# Tuning a nanobody against a MerR-type domain

An aspartate near the end of a helix stands out at this site, offering its negative charge right beside a patch of leucines. It belongs to the target, an HTH merR-type domain-containing protein from unclassified Candidatus Omnitrophota, of which this sequence may be one domain. Every structure and binding effect described here is computed, not measured.

Target: MDDNLVSIEQLAKMLGVSTATINYYTNLGLFKVTDRRGNARLYQKDIAKKLHEQIRQLRKQGYSLRVIQERLDKGYSI

Starting nanobody: QVQLQESGGGLVQAGGSLRLSCAASGTILALHAVGWYRQAPGKQREWVAGISFSDRTEYADFVKGRFTISRDNAKNTVFLQMNSLKPEDTAVYYCNRYDVETRTPYGPWGKGTQVTVSS

Folding the sequences together gives this model.
């Protein structure tokens, strides 16, 4: 089993956010469902943790989540 | 520090296939757009294919339909599946993170992996 894969509930607890926030980030394409185990959606925790920190920093600078997604997709260096 | 290691190259007959791998340390490739570049003897390094943060793929016209870029975020690795190889594909192949709009690589470069296609 890959210890780096976590459920939405585990990820929410690790990041200190609600599962609704995780769902919102997933719908925006900021977080990616990496795998499924049965019906549970699984996320890569190392990737999600790093993304969450980057999102927090850019939000502090005044960027919207839409703009953050666009920056990431254009490959801008962070 | 960021290090990229390309592998999977070799000698293959025209019409054959190879799968290149790009493994990274010091960066999480899943957070970036990643591209493959190649450099043949006496030519400038050129962009071949790229995969964006959202997994959209793009290909140079000279490889379209023959090459497929993909990634495995769990392994921090990007791949280039190369089918229907031609002698013109002979080059050293490199991966790098890059700007999607300009196709400008961020460096540093790895050592690359040699692909040689015999006629």
């Amino acid at each position: 089993m890959d210890d780096n894969l976590v459920s939405i509930e585990q990820l929410a607890k690790m990041l200190g956010v609600s599962t609704a926030t995780i769902n919102y980030y997933t719908n925006l394409g900021l977080f990616k469902v990496t795998d499924r185990r049965g019906n549970a959606r699984l996320y890569q925790k190392d990737i999600a943790k790093k993304l969450h920190e980057q999102i927090r920093q850019l939000r502090k600078q005044g960027y919207s989540l839409r703009v953050i997604q666009e920056r990431l997709d254009k490959g801008y260096s962070i | 520090q960021v290090q990229l290691q390309e592998s999977g190259g070799g000698l293959v007959q025209a019409g054959g296939s190879l799968r290149l791998s790009c493994a990274a340390s010091g960066t999480i490739l899943a957070l970036h757009a990643v591209g493959w570049y190649r450099q043949a003897p006496g030519k400038q390094r050129e962009w071949v294919a790229g995969i964006s943060f959202s997994d959209r793929t793009e290909y140079a016209d000279f490889v379209k339909g023959r090459f497929t870029i993909s990634r495995d975020n769990a392994k921090n690795t990007v791949f280039l599946q190369m089918n229907s190889l031609k002698p013109e594909d002979t080059a050293v192949y490199y991966c790098n993170r890059y700007d999607v709009e300009t196709r400008t690589p961020y460096g540093p470069w790895g050592k690359g992996t040699q692909v040689t296609v015999s006629s």

Numbering runs sequentially along each chain, with no antibody scheme. Mutations are always in the binder, and each variant is compared with the baseline, the best design so far.

## Around the edges of the site

Problem: What follows from changing isoleucine 28 to leucine in CDR1 and proline 105 to alanine in CDR3?

Solution: Predicted affinity increases, and both mutations enter the baseline. Residue 28 shifts from the target's Lys50 to Ile47, a plausible hydrophobic partner for leucine. Residue 105 has no lasting contact either way, though this pairing cannot assign the credit.

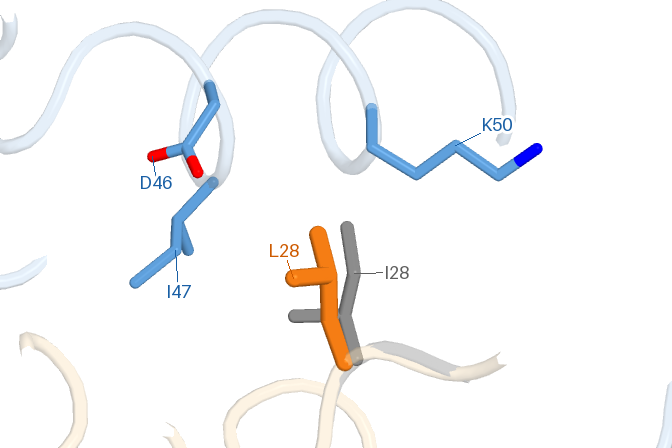
Isoleucine 28 to leucine near Asp46, Ile47 and Lys50, with the old side chain gray, the new one orange and target residues blue. These views use one predicted model apiece and draw its polar contacts as dashes; the description keeps to bonds found in a majority of the models.

Problem: How about arginine 56 to serine in CDR2, with aspartate 99 to serine in CDR3?

Solution: The variant scores level with the baseline, which stays. Ser56 gives up a salt bridge to the target's Asp73, suggesting that this bridge is dispensable. Ser99 grazes only the target's Lys74, where aspartate also brushed Tyr76.

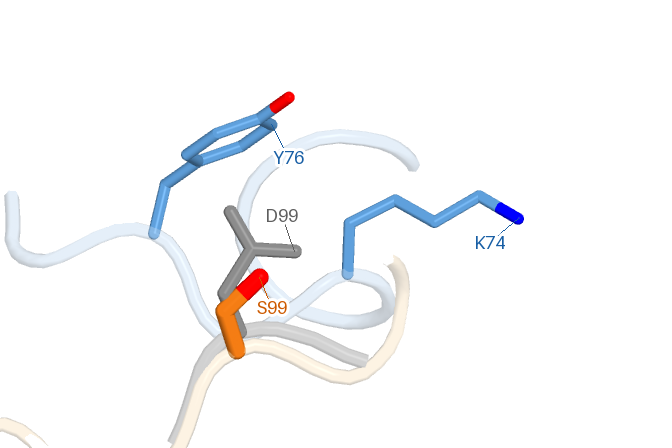
Aspartate 99 to serine beside the target's Lys74 and Tyr76.

Problem: What if arginine 56 goes to histidine, and tyrosine 98 to valine in CDR3?

Solution: The pair is predicted to impair binding severely. The Asp73 bridge disappears, but that was tolerated with serine. Both tyrosine and valine merely skim the target's Lys74 and Gly75, so contacts leave the drop unexplained. Tyr98 may support its own loop.

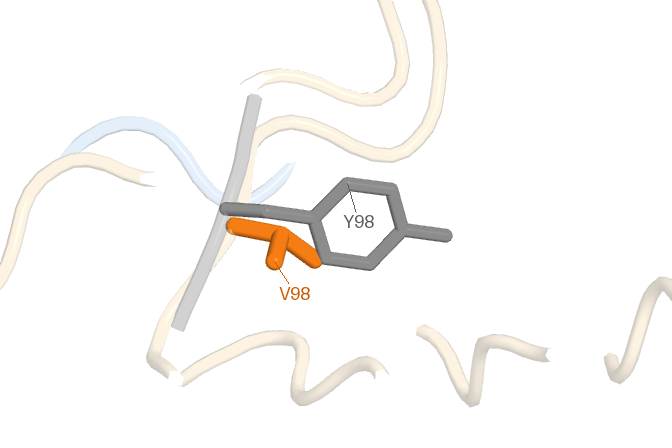
Tyrosine 98 to valine, with no target residue near enough to draw.

## Asp73 and the neighboring hydrophobic surface

Problem: What comes of alanine 30 to leucine in CDR1, plus serine 54 to aspartate in CDR2?

Solution: The variant scores far below the baseline and has no reliable placement. Ala30 rested on the target's Ile47, and Ser54 hydrogen-bonded to Asp73 through backbone and side chain. Leucine may crowd the former, and aspartate may repel the latter.

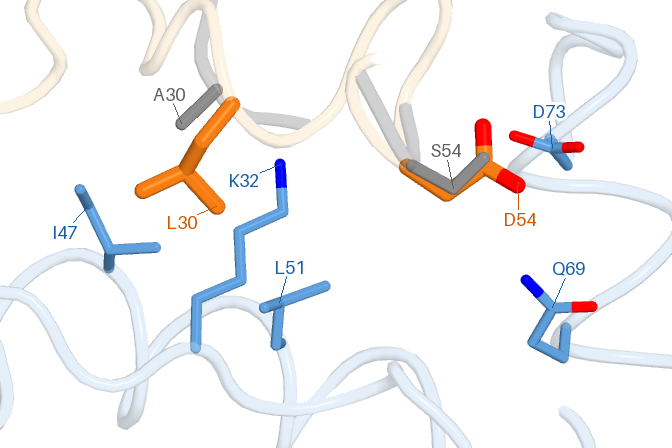
Serine 54 to aspartate and alanine 30 to leucine, overlaid on the earlier pose near the target's Ile47 and Asp73.

Problem: Suppose serine 54 changes to histidine, and glutamate 101 to lysine in CDR3?

Solution: This is predicted to destabilize the complex greatly, leaving its geometry uncertain. Histidine may be too bulky for serine's place against Asp73. Lysine also puts a like charge where Glu101 formed a salt bridge with the target's Lys74.

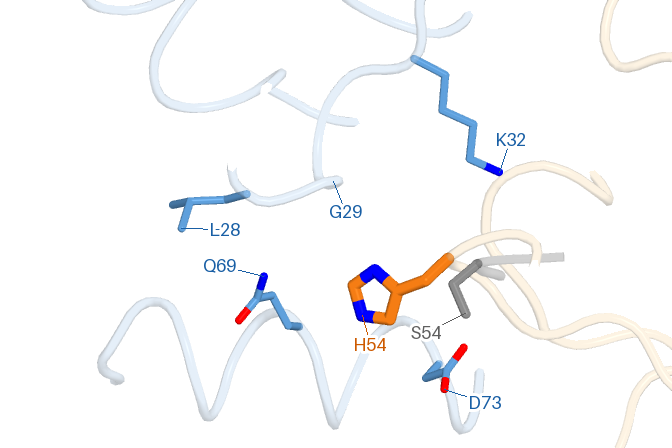
Serine 54 to histidine near the target's Lys32, Gln69 and Asp73.

Problem: What is the effect of phenylalanine 53 to valine in CDR2, with tyrosine 106 to isoleucine in CDR3?

Solution: Predicted affinity decreases sharply, and no dependable pose emerges. Phe53 lay against the target's Leu30, Leu51 and Leu72, a patch valine is probably too short to cover. Isoleucine also lacks the hydroxyl of Tyr106, which hydrogen-bonded to the target's Gly75 backbone.

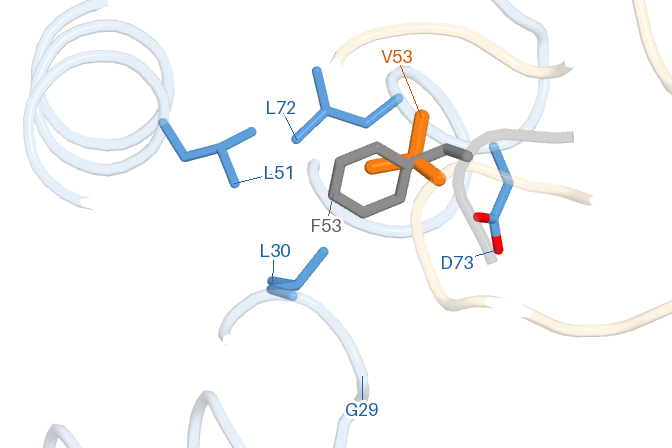
Phenylalanine 53 to valine among the target's Leu30, Leu51 and Leu72.

Problem: And phenylalanine 53 to leucine, with alanine 33 to isoleucine in CDR1?

Solution: These are predicted to diminish binding heavily, again without a trustworthy pose. Leucine is hydrophobic but lacks the ring's broad face. Isoleucine adds bulk where Ala33 just reached the target's Gly75. Either could be responsible.

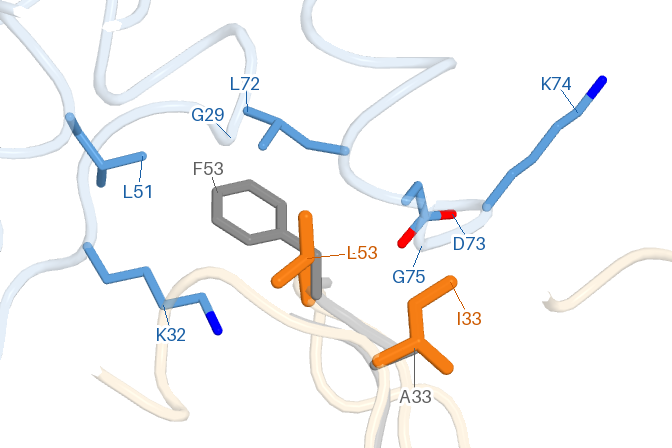
Phenylalanine 53 to leucine and alanine 33 to isoleucine, superposed on the earlier pose near the target's Leu51, Leu72 and Gly75.

Problem: What does alanine 30 to glycine do alone?

Solution: It is predicted to boost binding and is carried forward. Residue 30 now only brushes the target's Ile47, but other contacts appear: binder Leu28 meets Asp46, Leu31 meets Ile47, and the backbone of framework Ala74 hydrogen-bonds to Asn4. Removing a methyl group may let the loop settle closer.

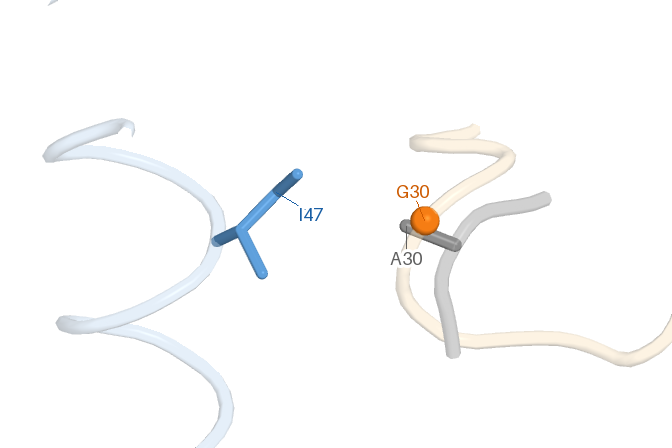
Alanine 30 to glycine beside the target's Ile47.

Problem: How does CDR2 respond to serine 52 to glycine and phenylalanine 53 to isoleucine?

Solution: Predicted affinity decreases steeply, and the docking becomes uncertain. Glycine lacks the hydroxyl that Ser52 offered the target's Asp73, while isoleucine probably covers the leucine patch less fully than the ring.

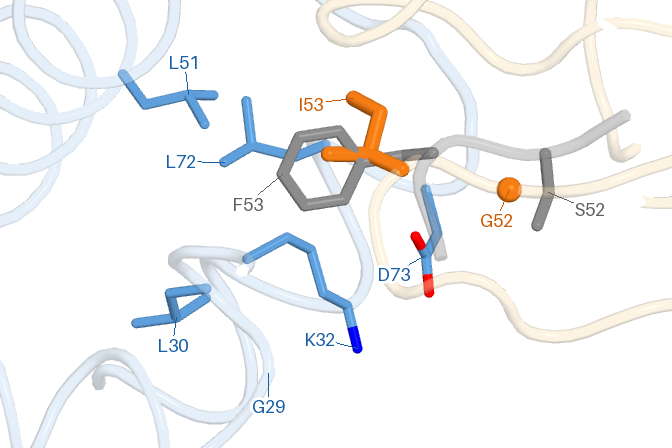
Phenylalanine 53 to isoleucine and serine 52 to glycine near the target's Leu30, Leu51, Leu72 and Asp73.

## The target's C-terminal loop

Problem: What happens on mutating tyrosine 106 to arginine?

Solution: Predicted affinity holds about steady, and tyrosine stays. Arginine loses the packing against the target's Gly75 but keeps the hydrogen bond to its backbone, so a long donor may suffice.

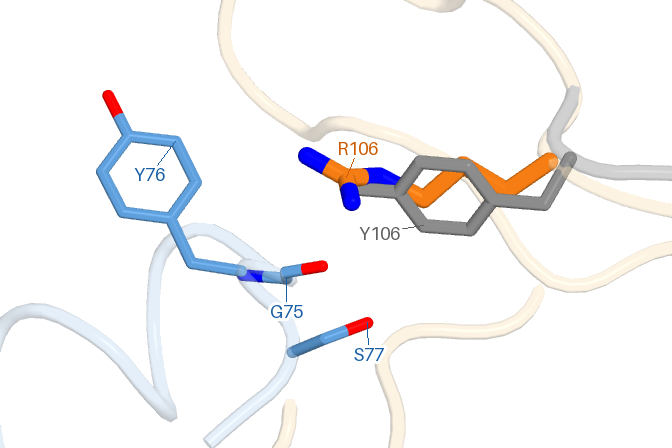
Tyrosine 106 to arginine by the target's Gly75, Tyr76 and Ser77.

Problem: What about aspartate 99 to glutamate?

Solution: The variant scores about even with the baseline and is set aside. The longer side chain rests on the target's Tyr76 and hydrogen-bonds to it, but binder Leu31 loses touch with Ile47. These changes may cancel.

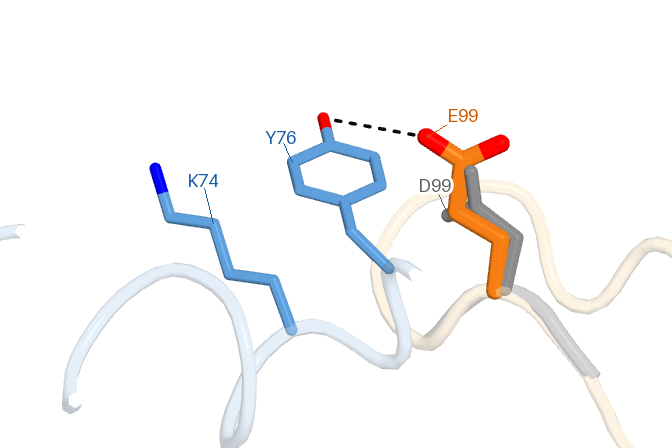
Aspartate 99 to glutamate near the target's Lys74 and Tyr76.

Problem: And aspartate 99 to leucine, with valine 34 to isoleucine in CDR1?

Solution: Together they are predicted to stabilize the complex, and both join the baseline. Leu99 lies against the target's Tyr76, which aspartate only grazed, plausibly suiting the ring's nonpolar face. Residue 34 makes no steady target contact before or after, but could contribute from within the fold.

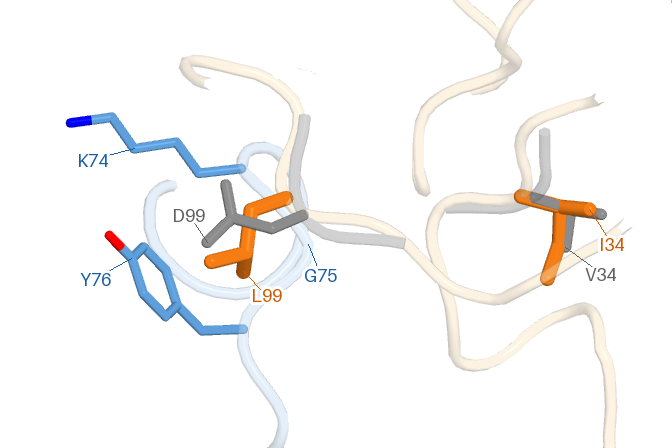
Aspartate 99 to leucine and valine 34 to isoleucine, with the target's Lys74, Gly75 and Tyr76.

## The leucine patch and Tyr76

Problem: What results from phenylalanine 53 to methionine and leucine 99 to tyrosine?

Solution: The variant scores far below the baseline. Met53 keeps the target's Leu72 and gains packing and a backbone hydrogen bond with Asp73, but leaves Leu30 and Leu51. Tyr99 touches the target's Gly75 as well as Tyr76, and binder Ala74 loses its bond to Asn4. The new contacts apparently cannot offset the losses.

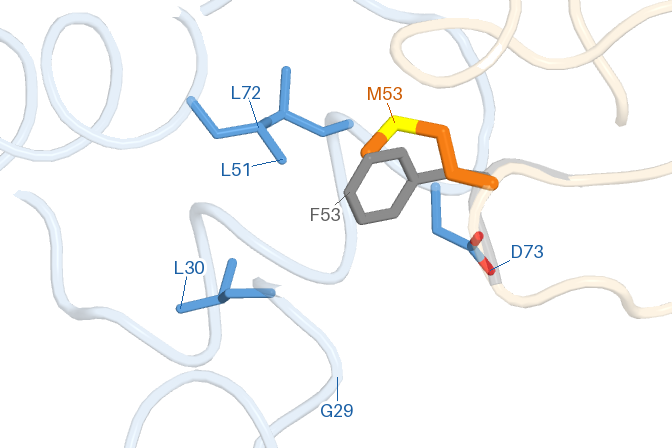
Phenylalanine 53 to methionine near the target's Leu30, Leu51, Leu72 and Asp73.

Problem: How do phenylalanine 53 to tryptophan and leucine 99 to phenylalanine fare?

Solution: They are predicted to impair binding markedly. Trp53 keeps the target's Leu30 and Leu72, adds Gly29 and a backbone hydrogen bond to Lys32, but loses Leu51. Phe99 still meets Tyr76. The larger ring at 53 may fit poorly, though neither mutation is tested alone.

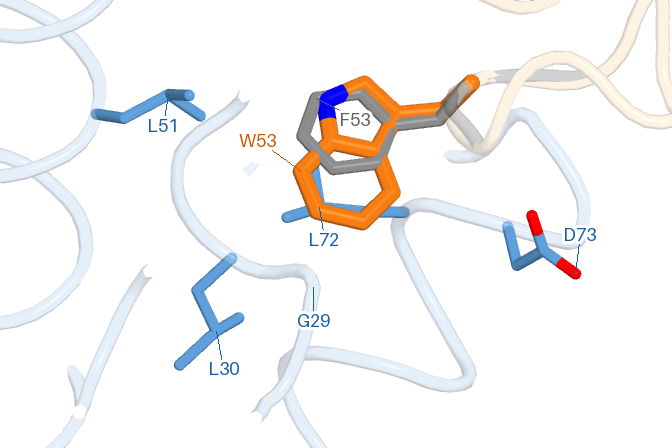
Phenylalanine 53 to tryptophan among the target's Gly29, Leu30, Leu51 and Leu72.

## The Ile47 helix and the polar contacts

Problem: What if leucine 28 returns to isoleucine?

Solution: Predicted affinity decreases. Both isomers contact the target's Asp46 and Ile47, yet binder Ala74 loses its hydrogen bond to Asn4. Branching next to the backbone may shift how the nanobody sits. This lone mutation supports leucine's part in the earlier gain.

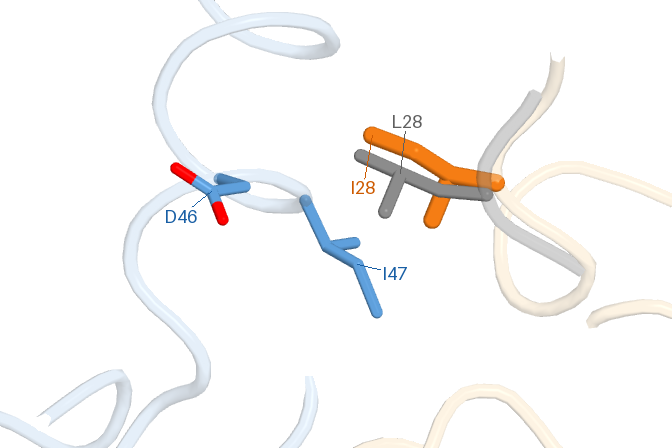
Leucine 28 to isoleucine beside the target's Asp46 and Ile47.

Problem: What follows from serine 52 to aspartate, with valine 100 to threonine in CDR3?

Solution: The complex is predicted to be strongly destabilized, with no well-defined pose. Aspartate puts a negative charge where Ser52 bonded to the target's Asp73. Threonine adds polarity where Val100 leaned on the target's Lys74, though their backbone-to-backbone hydrogen bond does not itself require valine.

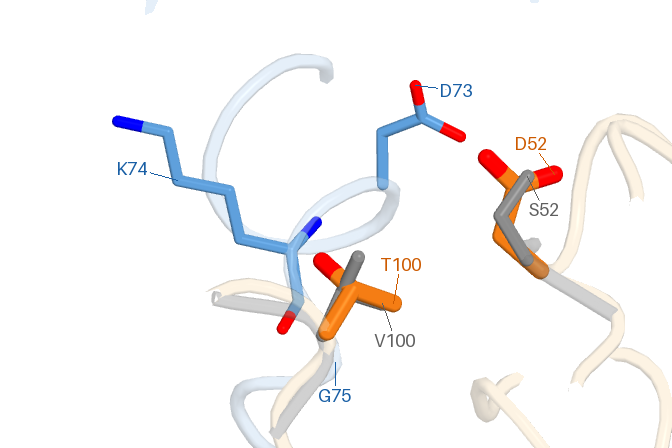
Valine 100 to threonine and serine 52 to aspartate, placed on the earlier pose near the target's Asp73, Lys74 and Gly75.

Problem: Suppose leucine 31 goes to proline in CDR1, and aspartate 55 to glutamate in CDR2?

Solution: Binding is predicted to diminish drastically, and the placement is unreliable. Leu31 spanned the target's Ile47, Lys50 and Leu51, whereas proline is shorter and constrains the backbone. Glutamate keeps the charge but may misalign Asp55's salt bridge to the target's Lys32.

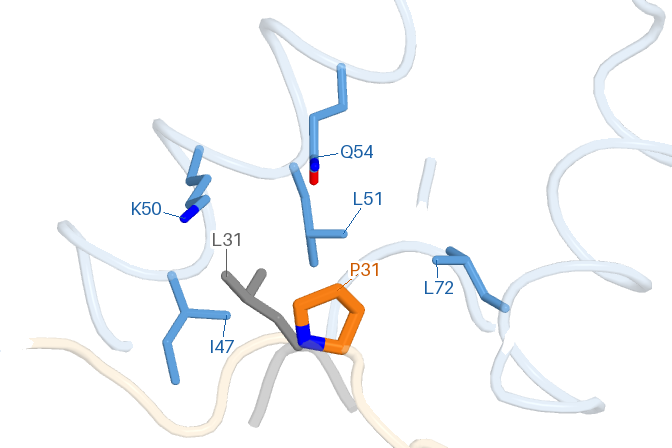
Leucine 31 to proline near the target's Ile47, Lys50 and Leu51.

Problem: What about leucine 31 to phenylalanine, with tyrosine 106 to asparagine?

Solution: This variant scores far below the baseline. Phe31 keeps the target's Lys50 and Leu51 but loses Ile47. Asn106, probably too short, only skims the target's Gly75 and forfeits the hydrogen bonds that tyrosine makes in this baseline to Gly75 and Ser77.

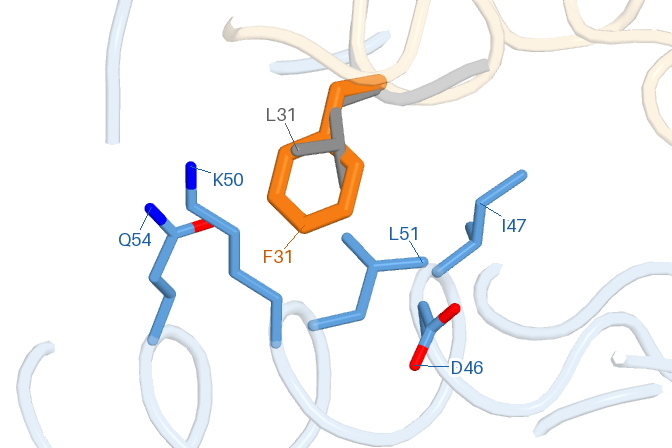
Leucine 31 to phenylalanine near the target's Ile47, Lys50 and Leu51.

## The whole interface

The best design carries Leu28, Gly30, Ile34, Leu99 and Ala105. It scores far above the starting nanobody, with a confidently predicted interface.

Final nanobody: QVQLQESGGGLVQAGGSLRLSCAASGTLLGLHAIGWYRQAPGKQREWVAGISFSDRTEYADFVKGRFTISRDNAKNTVFLQMNSLKPEDTAVYYCNRYLVETRTAYGPWGKGTQVTVSS

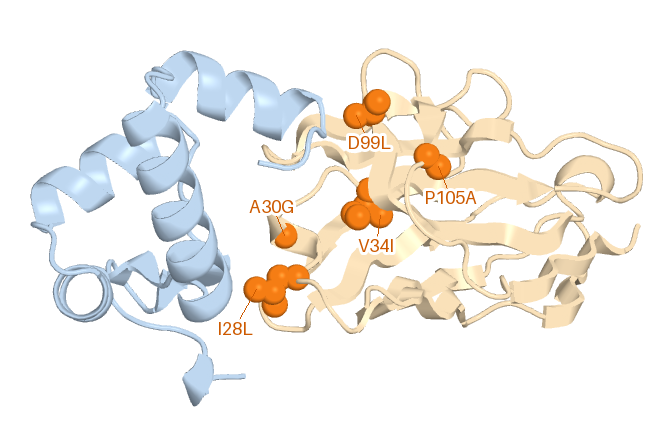
The final complex, with the target pale blue, the binder pale orange and the mutated side chains as orange spheres.

The predictions favor binder Phe53 on the target's leucine patch, flanked by small hydroxyl side chains, Ser52 and Ser54, facing Asp73. Along the target's Ile47 helix they favor leucines at binder positions 28 and 31, with glycine at 30. At the target's C-terminal loop, the preferred design sets Leu99 on Tyr76, Val100 and Glu101 on Lys74, and a long donor, tyrosine or arginine, at 106 toward Gly75. Binder Asp55 pairs with the target's Lys32, while framework residues 73 to 75 reach Ile47 and the target's N-terminus.

The predictions argue against isoleucine at binder position 28. Less directly, because these mutations came in pairs, they discourage replacing Phe53, Leu31 or Tyr98, adding acids or bulk opposite the target's Asp73, placing a positive charge opposite its Lys74, and shortening binder residue 106.